The target is a bacterial DUF551 domain-containing protein.

Target sequence: MTGERDTTMQTEWQPISTAPKDGTEFNAYRPDQGVFTCRHAHAEEFVAKDMNGDPVEEYPDFECWWHDRWGWLEGDETPTHWTPLPPAPEREGAG

Starting nanobody binder, numbered sequentially along the chain: EVQLVESGGGLVQPGGSLRLSCAASGRSIRLFNTGWYRQAPGKGRELVAGILAFSTITGYADSVKGRFTISRDNAKNTLYLQMNSLRPEDTAVYYCAFGIGPDWLDNEDDVDYWGQGTLVTVSS

The two are predicted to dock like this:
Amino acid sequence: MTGERDTTMQTEWQPISTAPKDGTEFNAYRPDQGVFTCRHAHAEEFVAKDMNGDPVEEYPDFECWWHDRWGWLEGDETPTHWTPLPPAPEREGAG
Amino acid sequence: EVQLVESGGGLVQPGGSLRLSCAASGRSIRLFNTGWYRQAPGKGRELVAGILAFSTITGYADSVKGRFTISRDNAKNTLYLQMNSLRPEDTAVYYCAFGIGPDWLDNEDDVDYWGQGTLVTVSS
Repeated sequence: MTGERDTTMQTEWQPISTAPKDGTEFNAYRPDQGVFTCRHAHAEEFVAKDMNGDPVEEYPDFECWWHDRWGWLEGDETPTHWTPLPPAPEREGAG
Repeated sequence: EVQLVESGGGLVQPGGSLRLSCAASGRSIRLFNTGWYRQAPGKGRELVAGILAFSTITGYADSVKGRFTISRDNAKNTLYLQMNSLRPEDTAVYYCAFGIGPDWLDNEDDVDYWGQGTLVTVSS
């Protein structure tokens, strides 16, 4: 019994629950937003100092999906599916 | 998209109090670093108070420490600024500001969403 579908031309979208959580960027999908670049992130990546410039002594233990323009995506904003980013072009073309 | 609506500004005597509100719609307030800026006549905007995303960590400009308190109500999706012991130099247009970037909103160029502003006048 094979776990793979036939070789249709369809992109292999996977449920977001299987997406990498190591910070690797991927294509994410949500029906109301379409396709966008996403990754997993930890809150401490983005918070280092308070308003006075002192190191933050306590970070929320928070990690979630992240988009560079929209920020954290949770609840209704969670992507439903993902697929790896396409590889870079095989070689830098003339252009 | 995020929309921010401020309210609560007005005319108050020195020593008085006001509470500003910033109602957010579109996205949950807890996702953002949030803060209040103010702009006095003839001056640039300055960050007065802020709260970091996903935390209760707050910060204040030295000029307002001990007099102003910033707070966030996630259930109402609203940011507040309680202003006590008001002084004439607190007269300004106050803006709520939300950002998705790192750290505090200490550079106005890093703010992603602004409210319309609400005028606070402190005058005897």

All structures and effects described here come from computational predictions of the binding interface, not from measurements.

Step 1. What happens when the binder has glutamine in place of Ala53, tyrosine in place of Ser55 and tyrosine in place of Trp104?

Result: Predicted affinity falls, so the starting design remains the template, the best design so far, on which each step builds. Trp104 had rested on target Asp50 and Met51, while the other two contributed little contact. The variant cannot be placed reliably, leaving the cause open.

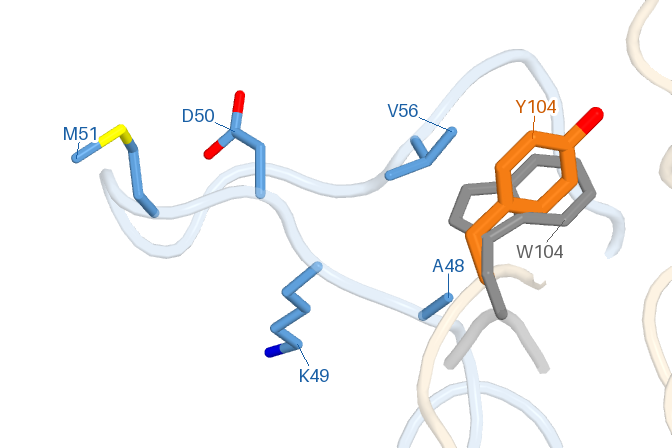
Tyrosine (orange) in place of Trp104 (gray), with target Asp50 and Met51 (blue). The close-ups each come from a single predicted structure, whose polar contacts are dashed; a bond that most other predictions lack is treated as absent in the text.

Step 2. What about lysine in place of Arg27, isoleucine in place of Phe54 and tryptophan in place of Pro102?

Result: The predicted effect is strongly negative, with no dependable binding mode. In the template, Arg27 forms a salt bridge with target Glu77, Phe54 lies against target Phe62, Trp72 and Glu74, and Pro102 meets target Phe46. Disturbing any of these could be responsible.

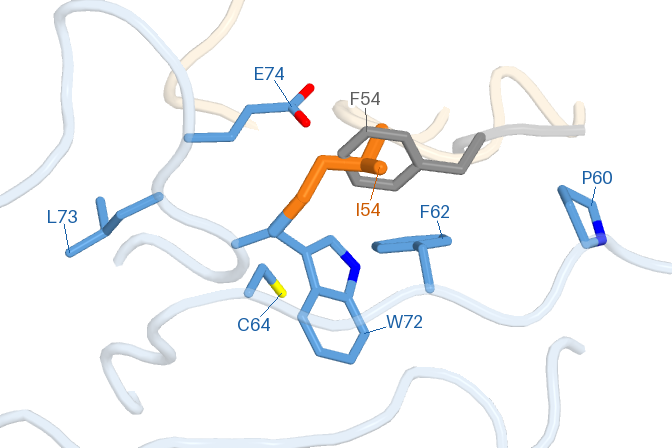
Isoleucine in place of Phe54, near target Phe62, Trp72 and Glu74.

Step 3. How do threonine in place of Arg27, leucine in place of Phe54 and tyrosine in place of Gly59 fare?

Result: They come out far behind in the prediction, and the binder's placement is uncertain. Gly59 only grazed target Met51. Threonine cannot reproduce arginine's salt bridge, though that loss is not tested alone.

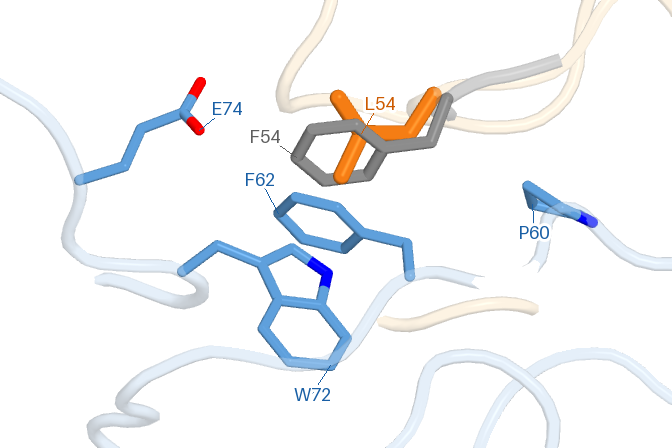
Leucine in place of Phe54, overlaid on the earlier pose near target Phe62 and Trp72.

Step 4. What does valine in place of Leu31 do?

Result: It is predicted to be tolerated, with no clear gain, so the template stays. Both side chains merely brush target Trp72, Glu74 and Glu77, although binder Arg27 loses its packing against target Trp70.

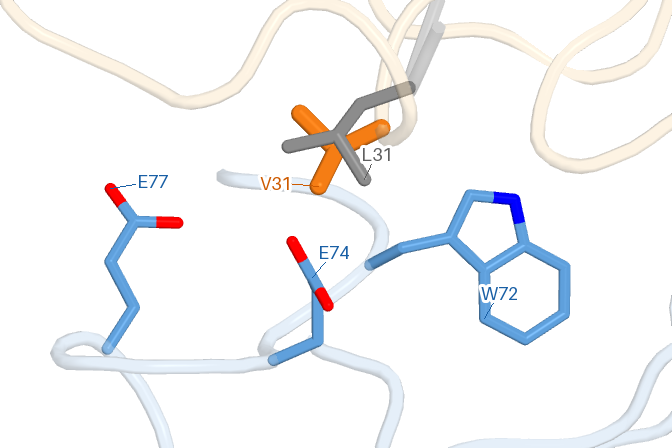
Valine in place of Leu31, near target Trp72, Glu74 and Glu77.

Step 5. What if valine in place of Leu31 comes with isoleucine in place of Pro102 and serine in place of Asp103?

Result: Predicted affinity rises, and all three mutations enter the template. Where proline reached only target Phe46, Ile102 also reaches Pro60, Phe62 and Trp72. Binder Val31 now meets target Glu74, and binder Gly101 gains a backbone hydrogen bond to target Trp72. Better filling of this aromatic patch plausibly outweighs losing Asp103's hydrogen bonds to the target backbone, but no single mutation can be credited.

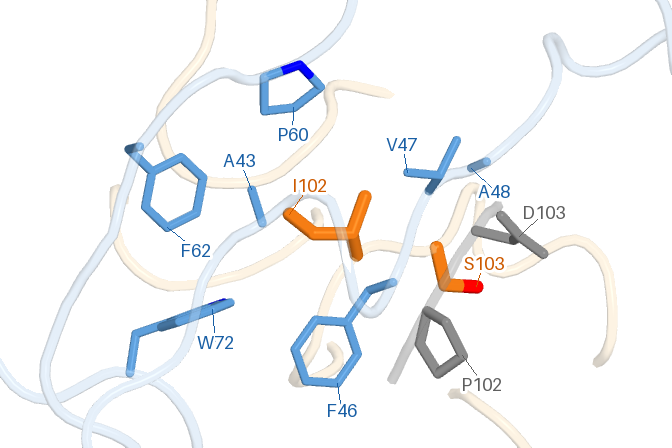
Isoleucine in place of Pro102 and serine in place of Asp103, near target Phe46, Phe62 and Trp72.

Step 6. What follows from phenylalanine in place of Val31, phenylalanine in place of Ala53 and aspartate in place of Ile100?

Result: The set is computed to be highly unfavorable and yields no trustworthy complex. Ile100 had nestled against target Trp66, Arg69 and Gly71. Burying a charge there could be costly, as could crowding by the new rings.

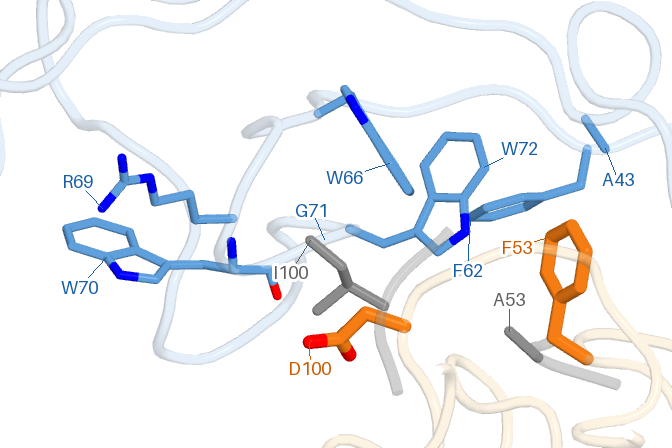
Aspartate in place of Ile100 and phenylalanine in place of Ala53, near target Trp66, Arg69 and Trp72.

Step 7. How does valine in place of Gly101 compare with the template?

Result: It comes out behind in the prediction. The backbone hydrogen bond to target Trp72 disappears, and binder Ile102 leaves target Phe62. Glycine probably permits a CDR3 loop shape that branched valine resists.

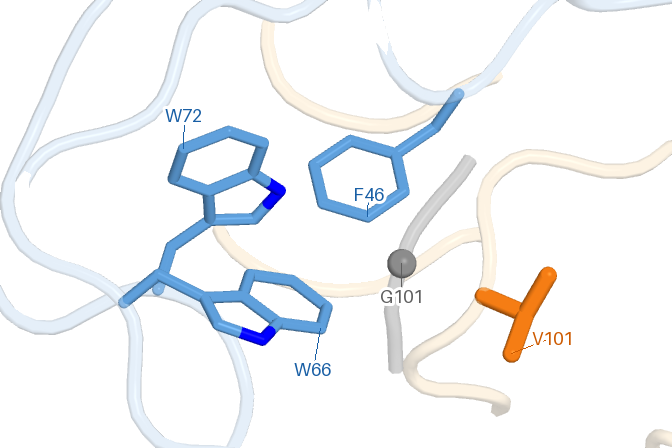
Valine in place of Gly101, near target Phe46, Trp66 and Trp72.

Step 8. What is the effect of methionine in place of Ile57?

Result: The predicted effect is negative. Ile57 had lain along target Glu58, Tyr59 and Pro60. A compact, branched side chain may suit that stretch, but the variant's pose is too uncertain to confirm this.

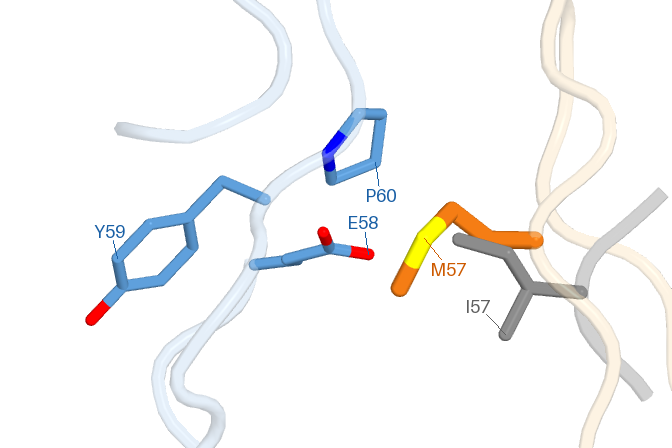
Methionine in place of Ile57, beside target Glu58, Tyr59 and Pro60.

Step 9. What is the effect of methionine in place of Phe54?

Result: This mutation is predicted to be advantageous and joins the template. Met54 keeps the contacts with target Phe62, Trp72 and Glu74 and adds Cys64. Its flexible, nonpolar chain may follow this surface more closely than a rigid ring.

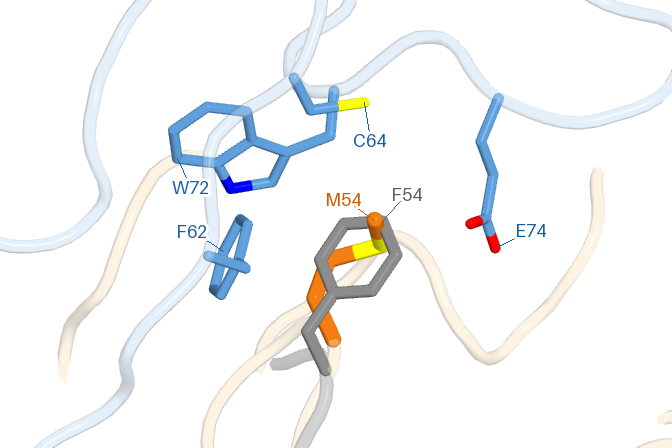
Methionine in place of Phe54, among target Phe62, Cys64, Trp72 and Glu74.

Step 10. How does threonine in place of Leu52 fare?

Result: Predicted affinity falls sharply, and no reliable pose emerges. Leu52 had leaned on target Pro60, whose nonpolar ring is presumably a poorer partner for short, polar threonine.

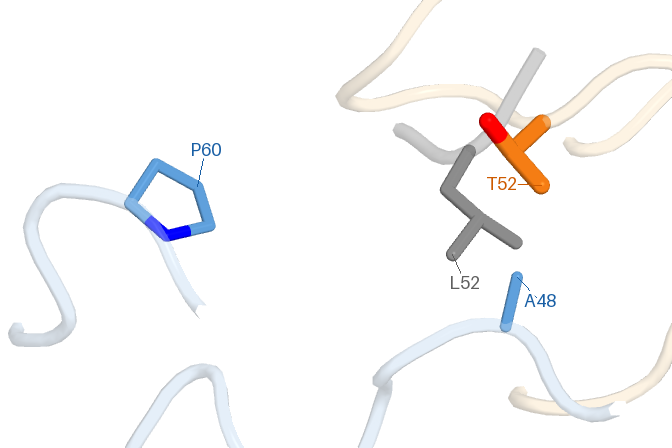
Threonine in place of Leu52, near target Ala48 and Pro60.

Step 11. What about methionine in place of Arg27, valine in place of Gly101 and valine in place of Ile102?

Result: Together they are predicted to be very damaging, leaving the binding mode unresolved. Arg27 had hydrogen-bonded to the backbone of target Trp70 and Trp72 and paired with Glu77, roles methionine cannot fill. Val101 was already unfavorable alone, and Val102 offers the aromatic patch less surface.

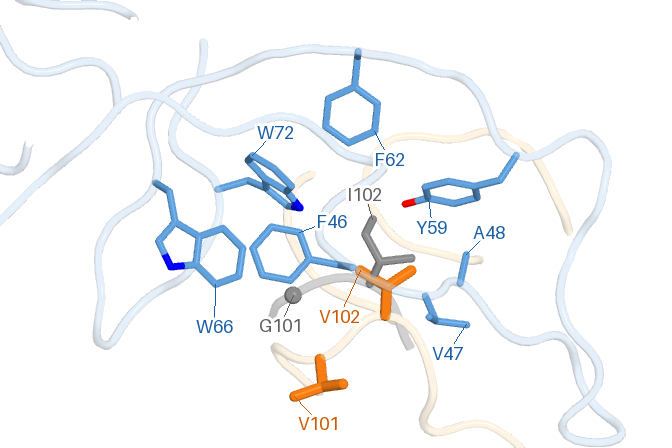
Valine in place of both Ile102 and Gly101, near target Phe46, Phe62 and Trp72.

Step 12. What does isoleucine in place of Val31 do?

Result: Predicted affinity is essentially unchanged, and the template keeps valine. Both residues sit against target Trp72 and Glu74, so the extra carbon appears to add little.

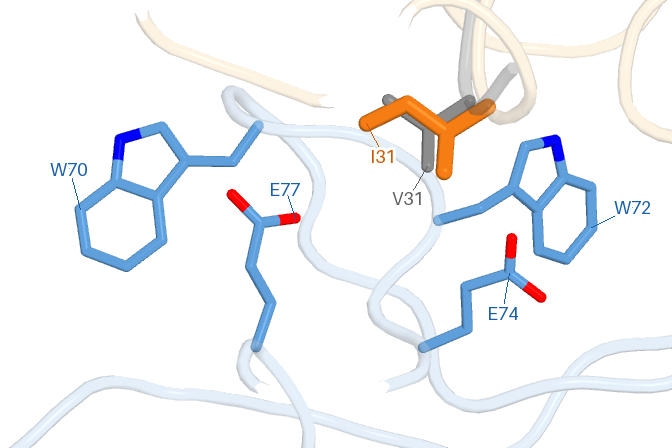
Isoleucine in place of Val31, near target Trp72 and Glu74.

Step 13. And histidine in place of Val31?

Result: The predicted effect is strongly negative. His31 hydrogen-bonds to target Glu77 and the Trp72 backbone, but binder Arg27 loses its own bond to that backbone, and binder Leu52 and Ile57 part from target Pro60. The new bonds seem to come at the expense of more valuable contacts.

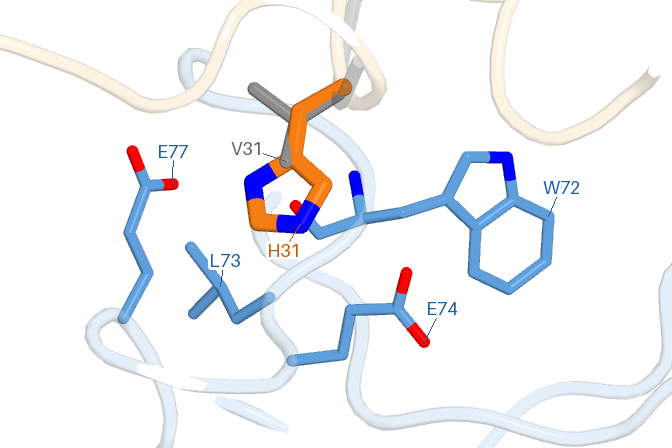
Histidine in place of Val31, near target Trp72, Glu74 and Glu77.

Step 14. What happens with phenylalanine in place of Arg30, proline in place of Gly59 and lysine in place of Gly101?

Result: The variant comes out far behind in the prediction, without a credible pose. Arg30's salt bridge to target Glu74 is no longer possible, and replacing the glycines may strain the backbone. These effects cannot be separated.

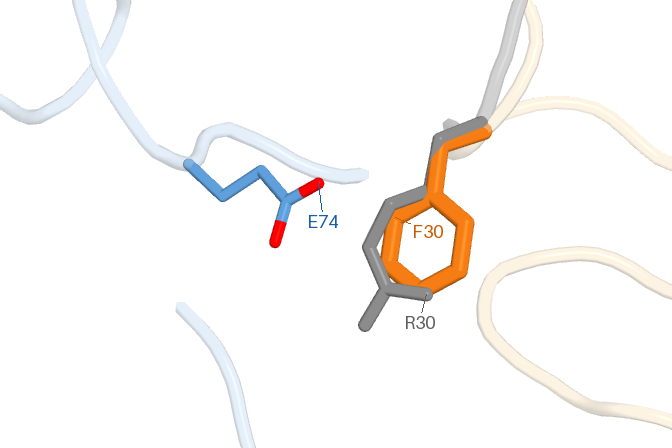
Phenylalanine in place of Arg30, overlaid on the earlier pose beside target Glu74.

Step 15. How does tryptophan in place of Ala53 compare with the template?

Result: It is computed to be unfavorable. Alanine only skimmed target Phe62 and Trp72, whereas tryptophan presses on Phe46 and Trp72. However, binder Met54, Ile57 and Ile100 lose target Cys64, Glu58 and Trp66, respectively, suggesting that the large ring displaces its neighbors.

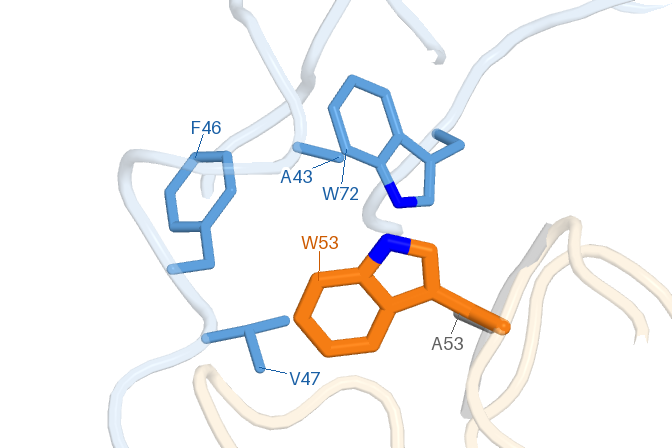
Tryptophan in place of Ala53, near target Phe46 and Trp72.

Step 16. What follows from phenylalanine in place of Leu52 and valine in place of Gly101?

Result: Predicted affinity falls. Phe52 retains target Pro60 and adds Ala48, but the losses at target Trp72 and Phe62 seen with Val101 alone recur. Valine could explain the decline, so phenylalanine's own effect remains unknown.

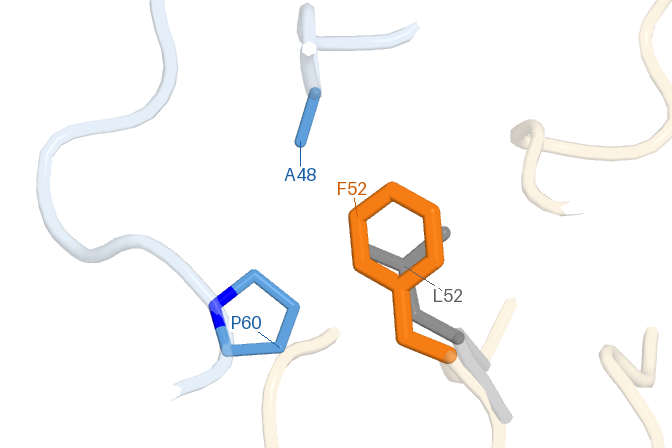
Phenylalanine in place of Leu52, near target Ala48 and Pro60.

Step 17. What about phenylalanine in place of Arg27, alanine in place of Leu52 and tyrosine in place of Trp104?

Result: The combination is predicted to be severely damaging, and its geometry is uncertain. It removes the charge paired with target Glu77, shortens the side chain on target Pro60 and alters the ring over target Asp50 and Met51. Each could contribute.

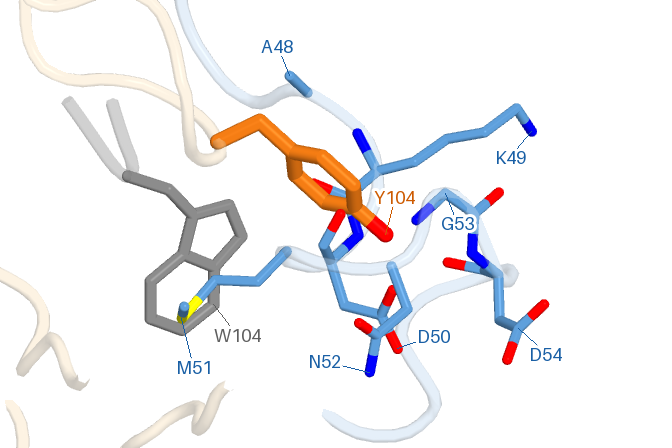
Tyrosine in place of Trp104, overlaid on the earlier pose near target Lys49, Asp50 and Met51.

Step 18. How do phenylalanine in place of Trp104 and threonine in place of Asp106 fare?

Result: The predicted effect is positive, and the template takes both. Phe104 gives up tryptophan's hydrogen bond to the backbone of target Lys49, but keeps Asp50 and Met51 and adds Val56. Thr106 meets target Met51, where aspartate had no lasting contact, and binder Ile102 gains target Tyr59. Better nonpolar packing may explain the pair's advantage.

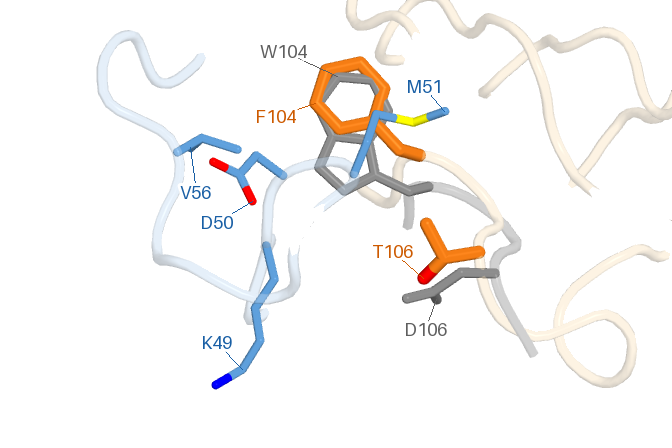
Phenylalanine in place of Trp104 and threonine in place of Asp106, near target Asp50, Met51 and Val56.

Step 19. What happens with threonine in place of Ile57, proline in place of Ile102 and tryptophan in place of Phe104?

Result: Predicted affinity falls steeply, so the template stands. Thr57 hardly reaches target Pro60, Pro102 holds only target Phe46, and binder Gly101 loses its bond to target Trp72. Trp104 regains the bond to target Lys49 but loses Val56. The widespread loss of packing probably dominates.

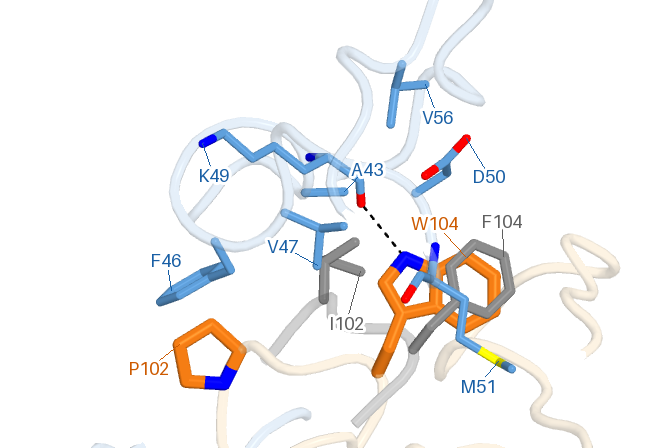
Proline in place of Ile102 and tryptophan in place of Phe104, near target Phe46, Lys49 and Met51.

The best design overall carries Val31, Met54, Ile102, Ser103, Phe104 and Thr106 from steps 5, 9 and 18. It comes out far ahead of the start in the prediction, with a confidently modelled interface.

Final sequence: EVQLVESGGGLVQPGGSLRLSCAASGRSIRVFNTGWYRQAPGKGRELVAGILAMSTITGYADSVKGRFTISRDNAKNTLYLQMNSLRPEDTAVYYCAFGIGISFLTNEDDVDYWGQGTLVTVSS

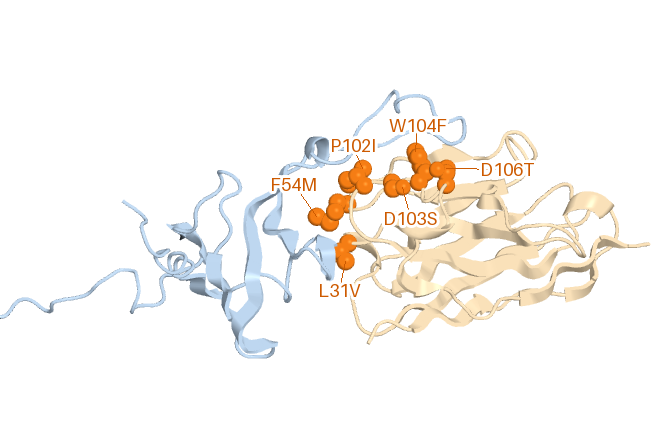
The final complex, with the target pale blue, the binder pale orange and side chains that differ from the start as orange spheres.

The predictions favor a binder that covers the target's aromatic patch with medium-sized nonpolar side chains: Ile102 against target Phe46, Phe62 and Trp72, and Met54 reaching target Cys64. Around them, binder Leu52 and Ile57 cover target Pro60, binder Ile100 meets target Trp66, and binder Gly101 bonds through its backbone to target Trp72. Binder Phe104 and Thr106, tested as a pair, suit the loop around target Met51.

The favored designs also keep Arg27 and Arg30 opposite target Glu77 and Glu74, although neither arginine was replaced alone, and an aliphatic residue such as valine or isoleucine at binder position 31. In the binder, the predictions argue against histidine at 31, a bulky ring at 53, a short polar residue at 52, methionine at 57 and replacing Gly101. They suggest that a new contact is worth little if it costs the packing around it.